Point mutations in an antibody Fv against a ribonuclease P protein

Our target is the protein component of ribonuclease P from Puniceicoccales: MTKGGERFRPGQRLRKSAEFNRPRNLGFTADCAGFVCRILPPMDPEAPPVKRLGLIASRRVGNAVIRNRAKRLLREIFRKNQAALPEACDVIIVVRSSYARYDYHNLEARFLKACKRFAEQ

Our starting binder is this antibody Fv: VH: QVQLVQSGAEVKKPGASVKVSCKASGYTFTDYYMHWVRQAPGQGLEWMGYIKLKNGDTKYAQNFQDRVTMTRDTSISTAYMELSRLRSDDTAVYYCARGGRGFYIGIMTYWGQGTTVTVSS VL: DIVMSQSPSSLSASVGDRVTITCKSSQSLLKDDNNITYLAWYQQKPGKSPKLLIYWASRLYSGVPDRFSGSGSGTDFTLTISSLQPEDFATYYCQQFRKGITFGQGTKLEIK

Here is the predicted structure of the unmutated complex.
């Protein structure tokens, strides 16, 4: 059952190349074992307060089935847990080939730990 | 177009209170924070605090903590700043200013026209 | 609280001059975990509200002329106007927002 605050709307997707190509050292980066999570500021100070997600799964992760499963899994983790993120941010998740070694619960716990580390700073 | 319109000038005696209003238009009021900044004659800018317009949470500058109250009425898109136990050195222009969220919280992109408060016996 | 110190307090310059205003913070404004420098610059003309010029030390706000630039790191920051225009007569404030919010005392720029 999806609660209202757990929706993932089309406007929450990063789409443009410039949105992904931010300086490497900008924002917060956490190693989540099966993936890397970056929490970035929105593109400008005028941006509405929305939490957006970009997912990167290269061919090193696996074939299209494996990559699409990773994206679906991490999108669900984002959707359910976005209350733990800053009020306005862009999140870029880079999937590692090792993601399949971890179940949903483990990946979710690592995502939440990253959000907590960001919030404590 | 974003616009912040403040209430008119006030003349007060020492020991009184003043409540300045700031009516916002041209954007979703609760998407942002509202800061209050004052400027004594011939002096620089002094930050007083902010209010999160969605939930009413506040953060006050230390030297105003005992005397300032910031509130809002979301039904009329209006923020308020009340300063009590006025002294002659509270004579200043008081500004409201819209702040972003998260990484942009202290960046004040739009300012009200200012409200002159004069405290004299 | 983080104290912000501006220098000079005032200066006079001619149209076309390159102008440099400095700002120093009592603590680093760089937040290591996100690599963001929490500094902004504002312009205020007499009788008017402040206007944002620069945020995160070096990012030009939309609509601000590109003769304005910001630089610096850690605790030492500079606002530069590359070719002064008559409309640049104003007082300039730096502002930190790493821990609470504090402004510098201002630098008054007068046109000769």
């Amino acid at each position: 059952m999806t609660k209202g605050g757990e929706r993932f709307r089309p406007g929450q997707r990063l789409r443009k190349s410039a949105e992904f190509n931010r300086p490497r050292n900008l924002g917060f980066t956490a190693d989540c074992a099966g993936f890397v999570c970056r929490i970035l500021p929105p593109m400008d100070p005028e941006a509405p307060p929305v939490k957006r997600l970009g997912l990167i799964a290269s061919r090193r992760v696996g074939n299209a089935v494996i990559r699409n499963r990773a994206k679906r899994l991490l999108r669900e983790i984002f959707r359910k847990n976005q209350a733990a993120l800053p009020e306005a941010c862009d999140v870029i998740i880079v999937v590692r080939s090792s993601y399949a070694r971890y179940d949903y619960h483990n990946l979710e716990a690592r995502f939440l730990k990253a959000c907590k580390r960001f919030a404590e700073q | 177009q974003v616009q912040l319109v403040q209430s008119g000038a006030e003349v007060k005696k020492p020991g009184a209170s003043v409540k300045v209003s700031c009516k916002a238009s041209g954007y979703t009021f609760t998407d942002y924070y509202m800061h209050w900044v004052r400027q004594a004659p011939g002096q620089g800018l002094e930050w007083m605090g902010y209010i999160k317009l969605k939930n009413g949470d506040t953060k006050y500058a230390q030297n105003f903590q005992d005397r300032v109250t910031m509130t809002r009425d979301t039904s009329i898109s209006t923020a308020y700043m009340e300063l009590s136990r006025l002294r002659s050195d509270d004579t200043a222009v008081y500004y409201c200013a819209r702040g972003g969220r998260g990484f942009y919280i202290g960046i004040m992109t739009y300012w009200g026209q200012g409200t002159t408060v004069t405290v004299s016996s | 609280d983080i104290v912000m110190s501006q220098s000079p307090s005032s200066l006079s310059a001619s149209v076309g001059d390159r102008v440099t205003i400095t700002c120093k913070s009592s603590q680093s404004l760089l937040k290591d975990d996100n690599n963001i420098t929490y500094l902004a610059w504002y312009q205020q003309k007499p009788g008017k509200s402040p206007k944002l010029l620069i945020y995160w030390a070096s990012r030009l706000y939309s609509g601000v002329p590109d003769r304005f630039s910001g630089s610096g790191s850690g605790t030492d920051f500079t606002l530069t106007i590359s070719s002064l225009q008559p409309e640049d007569f104003a007082t300039y404030y730096c502002q930190q927002f790493r821990k609470g919010i504090t402004f510098g005392q201002g630098t008054k720029l007068e046109i000769k």

We call the heavy chain HC and the light chain LC, and number residues sequentially along each chain. Every structure and binding outcome here is computed, and none has been checked by experiment.

The site is mostly loops. The target stretch from I39 to P49, rich in proline and carrying the acidic E46, meets both chains. Target E87 faces the HC, while target N25 to G27 and the terminal Q121 face CDR-L1. We compare each mutant with the parent sequence, meaning the best design up to that point.

We begin with HC F103M in CDR-H3, where the phenylalanine rests against target I39, L40, P41 and F118. The short version: likely worse binding. The mutant cannot be placed on the target with confidence, so we have no new contacts to read. Presumably a flexible methionine covers this hydrophobic patch less well than a flat ring.

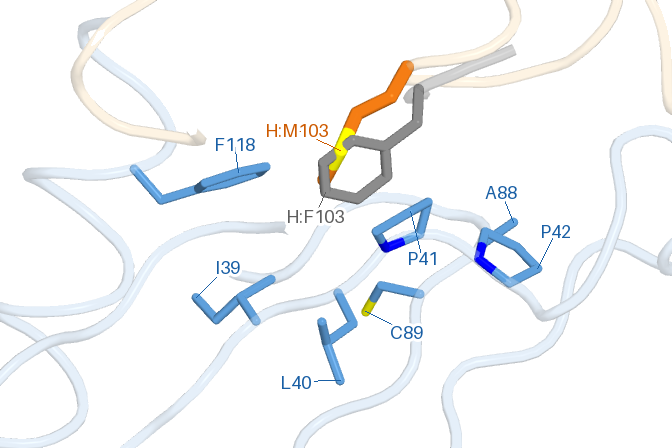
HC F103M beside target I39, L40, P41 and F118, with the old side chain gray, the new one orange and the target residues blue. In every panel, a dashed line is a polar contact in that particular model; the text goes by what most predictions agree on, which may be fewer bonds.

Next door is HC Y104W. The tyrosine lies along target P41, P42, D44 and P45, and hydrogen bonds to the backbone of P42 and D44. Predicted binding strength is lower than for the parent sequence. No reliable structure emerges, but tryptophan is bulkier and lacks the hydroxyl, so it may fit this loop poorly.

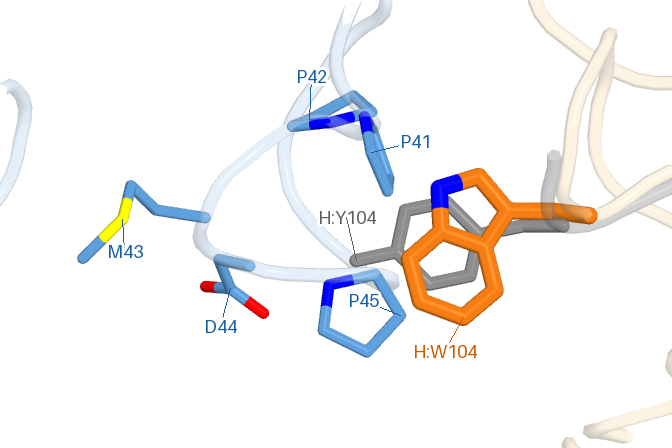
HC Y104W with the target loop from P41 to P45.

Here we examine HC R98N, which replaces a CDR-H3 arginine that forms a salt bridge with target E46. Modelled binding is essentially unaffected. The asparagine makes no lasting contact, HC T109 picks up target P45, and HC Y33 loses its hydrogen bond to target E87. The bridge seems dispensable, perhaps because E46 has other partners.

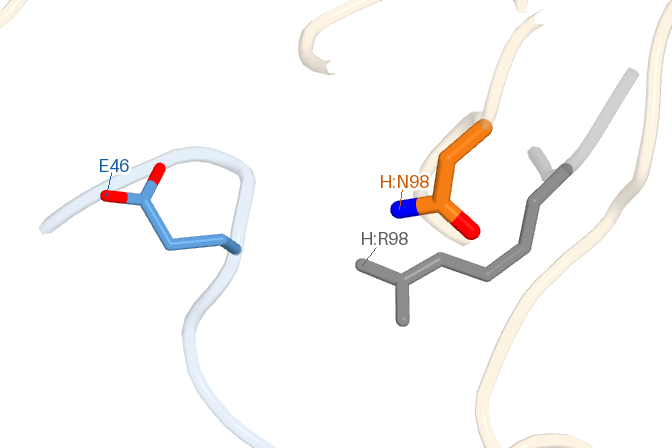
HC R98N with target E46.

In CDR-H1, HC D31E lengthens an aspartate that sits against target P49. In short, binding is predicted to be worse. The modelled placement is too uncertain to show why one extra methylene should matter when the charge stays the same.

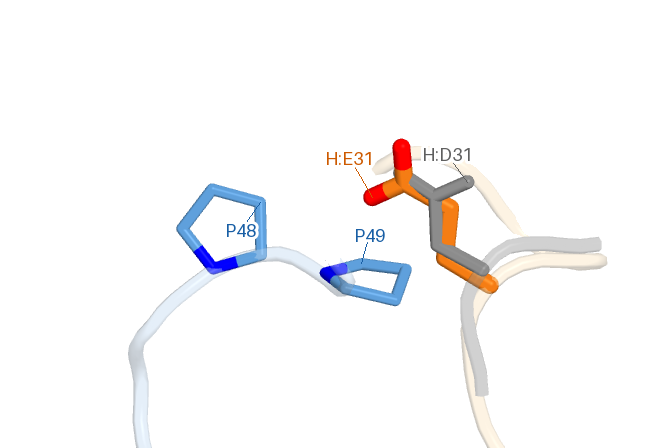
HC D31E with target P48 and P49.

LC W56I takes us to CDR-L2, where the tryptophan leans on target P41. Computed binding seems level with the parent sequence, which we keep. Isoleucine has no steady contact. LC N35 and LC Y55 gain hydrogen bonds to the backbone of target N25 and M43, respectively, while HC Y33 loses its bond to target E87 and HC Y104 its bond to target D44. These changes may roughly cancel.

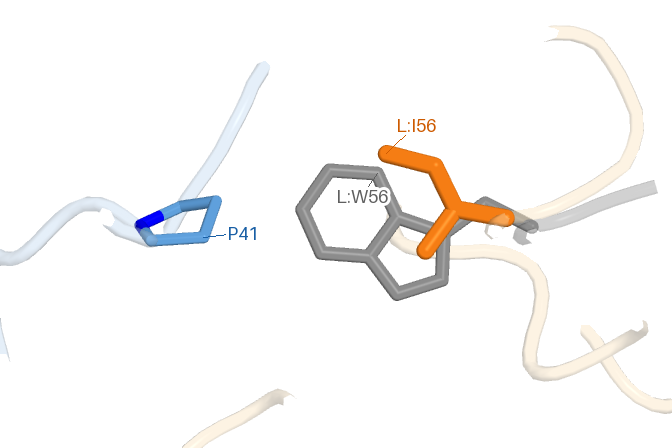
LC W56I with target P41.

Now consider LC K31G, which removes a CDR-L1 lysine side chain that touches target Q121. Predicted binding is diminished, and there is no trustworthy complex to inspect. Glycine gives up the reach toward the end of the target and may also loosen the binder's loop.

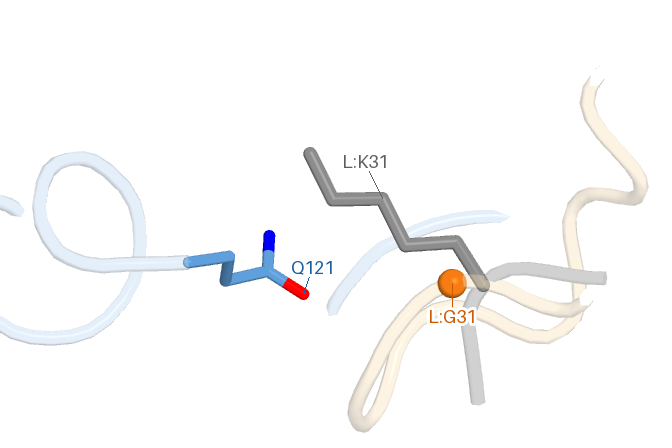
LC K31G with target Q121.

LC Y61H changes a CDR-L2 tyrosine that contacts target P45 and E46 and hydrogen bonds to the latter. The prediction, briefly: likely worse binding. The mutant's position on the target is unresolved, so we can only suspect that the shorter histidine fails to reach the carboxylate as the tyrosine hydroxyl does.

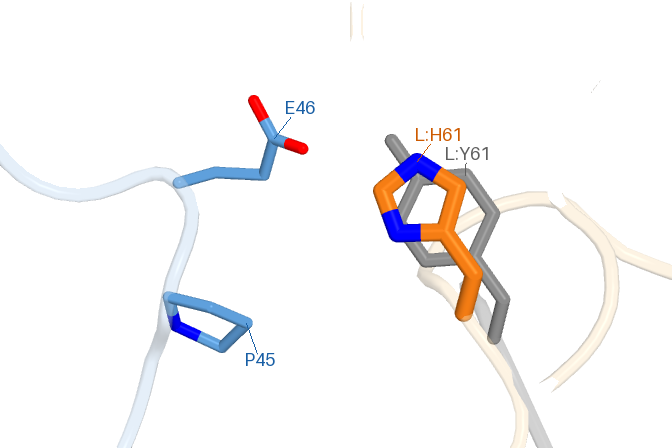
LC Y61H with target P45 and E46.

Back in CDR-L1, LC D33V replaces an aspartate lying against target Q121. Predicted binding strength is far higher than for the parent sequence, and this mutant becomes the new parent. Valine still touches Q121, and HC Y33 loses its hydrogen bond to target E87, so the contacts alone do not explain the gain. With target F28 nearby, a plausible reading is that a small hydrophobic group is easier to bury here than a carboxylate.

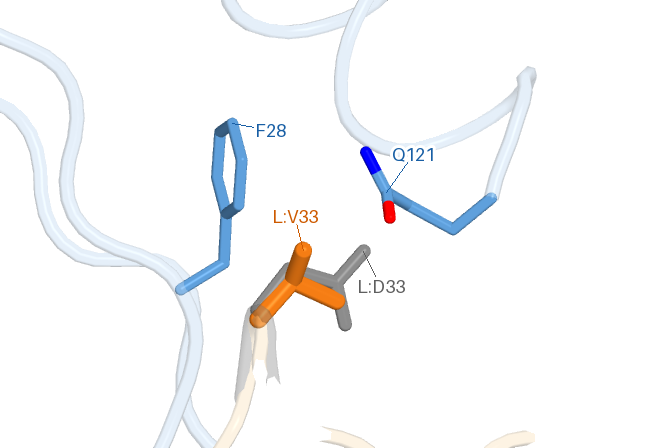
LC D33V with target F28 and Q121.

On that background we examine LC N35H, at a CDR-L1 asparagine that touches target N25. Modelled binding is about unchanged, so the asparagine stays. Histidine keeps the contact and adds a hydrogen bond to the N25 backbone. Such a bond may earn little if it merely replaces one to water.

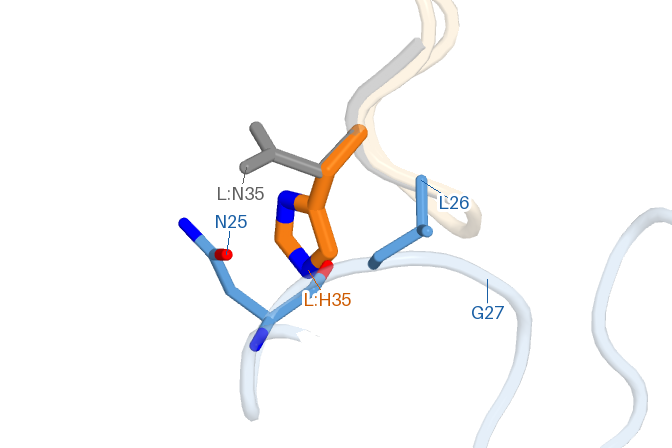
LC N35H with target N25, L26 and G27.

HC Y110F takes the hydroxyl off a CDR-H3 tyrosine that rests on target E46. The short version: no change expected. Phenylalanine makes the same contact, which suggests that the ring is sufficient here.

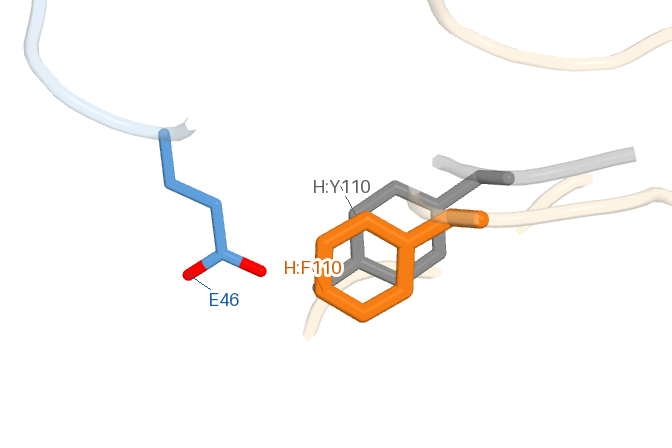
HC Y110F with target E46.

With LC Y61E we return to the tyrosine that touches target P45 and hydrogen bonds to target E46. Computed binding is weaker than for the parent sequence. The new glutamate puts a negative charge close to E46, and HC Y104 loses contact with target D44. Repulsion probably contributes, but since histidine also fares worse, the common cause may be the loss of a ring that holds a donor at the proper distance.

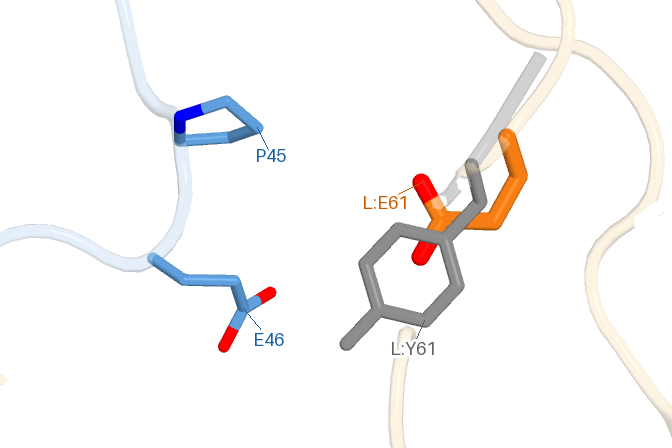
LC Y61E with target P45 and E46.

Next we examine HC F103Y, adding a hydroxyl to the ring that covers target I39, L40, P41 and F118. Predicted binding is much the same, and we retain phenylalanine. Tyrosine holds on to L40 and P41, and trades I39 and F118 for target P42. Taken with the methionine mutant, this suggests that an aromatic ring matters more than its exact footprint.

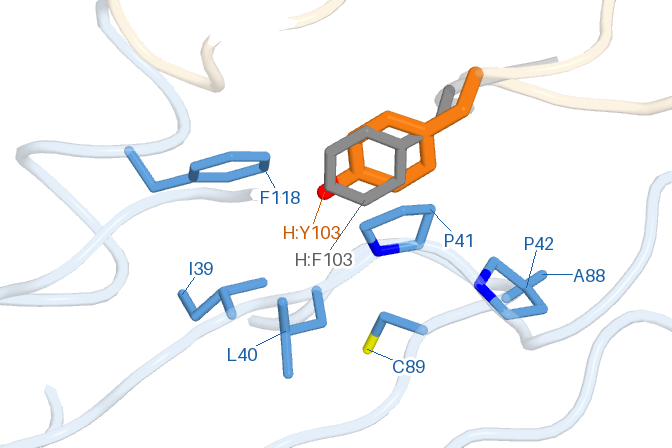
HC F103Y with target I39 to P42 and F118.

HC Y33A trims a CDR-H1 tyrosine that, in the current parent sequence, only grazes target E87. In a word, predicted binding is unchanged. Alanine makes no consistent contact, and LC Y61 slips off target P45. Apparently this CDR-H1 ring contributes little in this background.

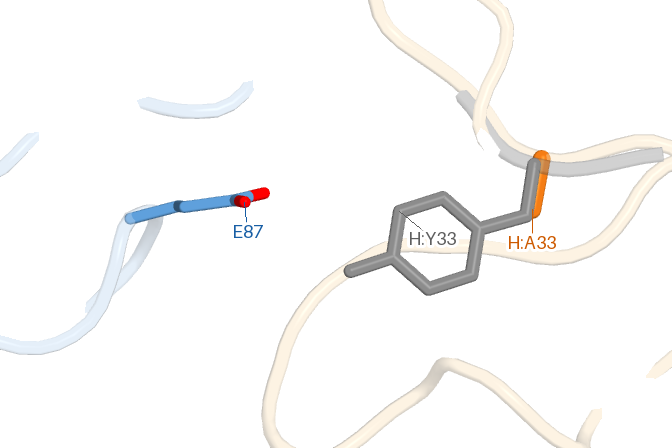
HC Y33A with target E87.

LC N34D alters a CDR-L1 asparagine that sits against target G27, their backbones joined by a hydrogen bond. Modelled binding strength is higher than for the parent sequence, so we carry forward LC D33V + N34D. Aspartate preserves both interactions, and neighbouring LC V33 now reaches target F118. The loop may be settling more snugly, and a negative charge may suit a target that is basic overall, though no salt bridge appears.

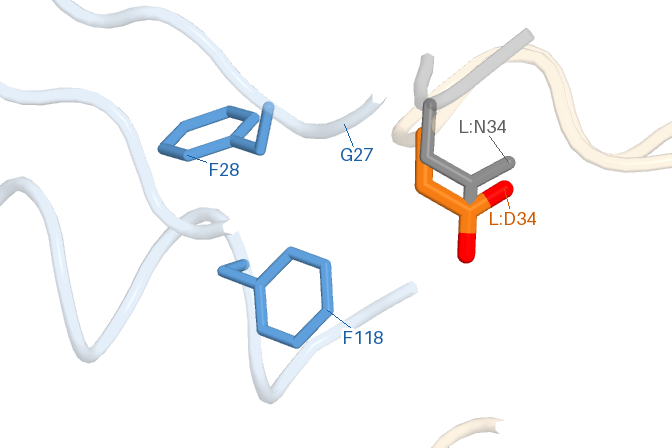
LC N34D with target G27, F28 and F118.

Here we examine LC K31R, at a lysine that by now has no stable contact with the target. Predicted binding is enhanced, and the mutation joins the parent sequence. Arginine lies against target F118 and hydrogen bonds to the backbone of F118 and Q121. Elsewhere HC Y33 regains contact with target E87 and HC R98 its salt bridge to target E46, while LC Y61 leaves target P45. The guanidinium group probably suits the free carbonyls at the end of the target helix, offering more donors than lysine, where glycine has no side chain to offer.

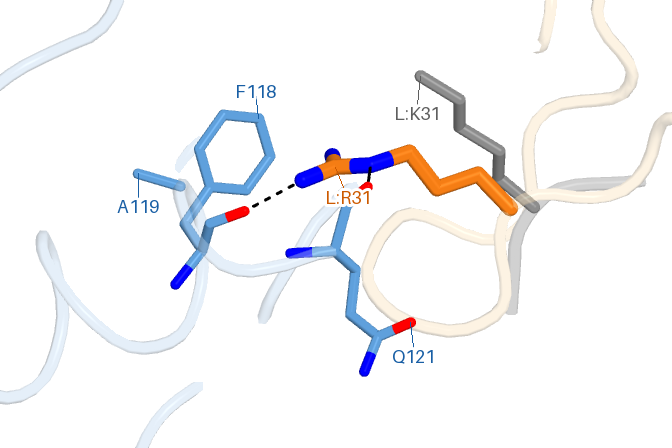
LC K31R with target F118, A119 and Q121.

HC Y32F changes a CDR-H1 tyrosine that currently rests on target P49. The short version of the prediction: likely no change, so the tyrosine stays. Phenylalanine only brushes target P45, E46 and A47, and LC Y55 loses contact with P45. The hydroxyl does not seem essential.

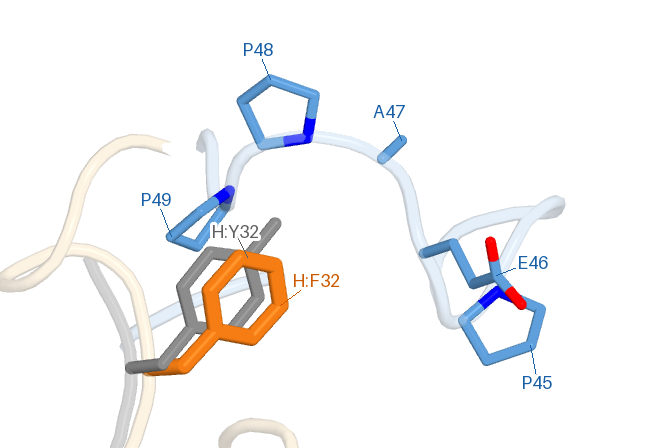
HC Y32F with the target loop from P45 to P49.

HC R101A shortens a CDR-H3 arginine that contacts target P49 and E87. Computed binding is stronger than for the parent sequence, and we keep the mutation. Alanine touches both residues too, while the salt bridge from HC R98 to target E46 disappears. HC R101 pairs with E87 in the starting design but no longer does in this parent, so it may be a bulky, flexible charge doing a job that a methyl group can do at less cost.

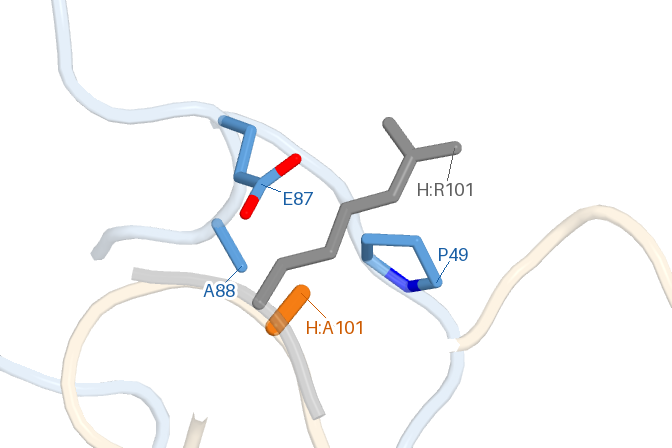
HC R101A with target P49, E87 and A88.

The best design of the series is therefore HC R101A + LC K31R + LC D33V + LC N34D. It is predicted to bind far better than the start, and its interface is modelled with confidence.

Here is its sequence: VH: QVQLVQSGAEVKKPGASVKVSCKASGYTFTDYYMHWVRQAPGQGLEWMGYIKLKNGDTKYAQNFQDRVTMTRDTSISTAYMELSRLRSDDTAVYYCARGGAGFYIGIMTYWGQGTTVTVSS VL: DIVMSQSPSSLSASVGDRVTITCKSSQSLLRDVDNITYLAWYQQKPGKSPKLLIYWASRLYSGVPDRFSGSGSGTDFTLTISSLQPEDFATYYCQQFRKGITFGQGTKLEIK

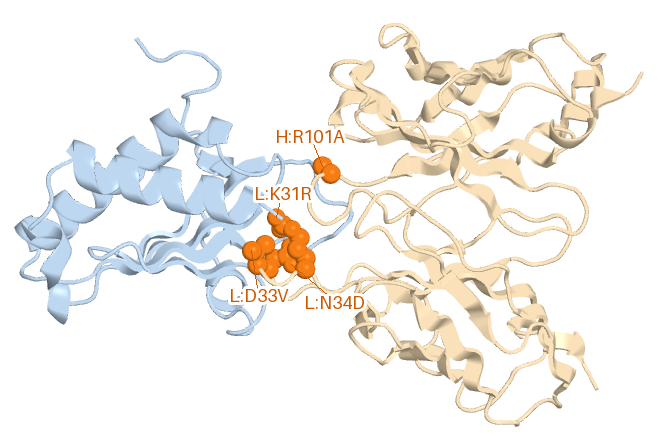
The whole complex, with the target pale blue, the binder pale orange and the side chains of HC R101A + LC K31R + LC D33V + LC N34D as orange spheres.

So what does this target want from a binder? At the centre, the predictions favor aromatic rings against its proline-rich stretch: phenylalanine or tyrosine at HC 103 over target L40 and P41, tyrosine at HC 104 bonding to the loop's backbone, and tyrosine at LC 61 bonding to target E46.

In CDR-L1 they favor arginine at LC 31 for the backbone at target F118, a small hydrophobic valine at LC 33 near target F28, and aspartate at LC 34 with its backbone paired to target G27. The valine brings the largest predicted gain. At HC 101 they favor alanine over arginine, and in the best design target E87 finds its polar partners in HC Y33, HC K52 and the backbone of HC G102. HC 32, 33, 98 and 110 and LC 35 and 56 each tolerate the one substitution tried, with no clear benefit.

The predictions argue against methionine at HC 103, tryptophan at HC 104, glutamate at HC 31, glycine at LC 31 and aspartate at LC 33. They also argue against replacing LC Y61, whether with a shorter histidine or with an acid that faces the target's own E46.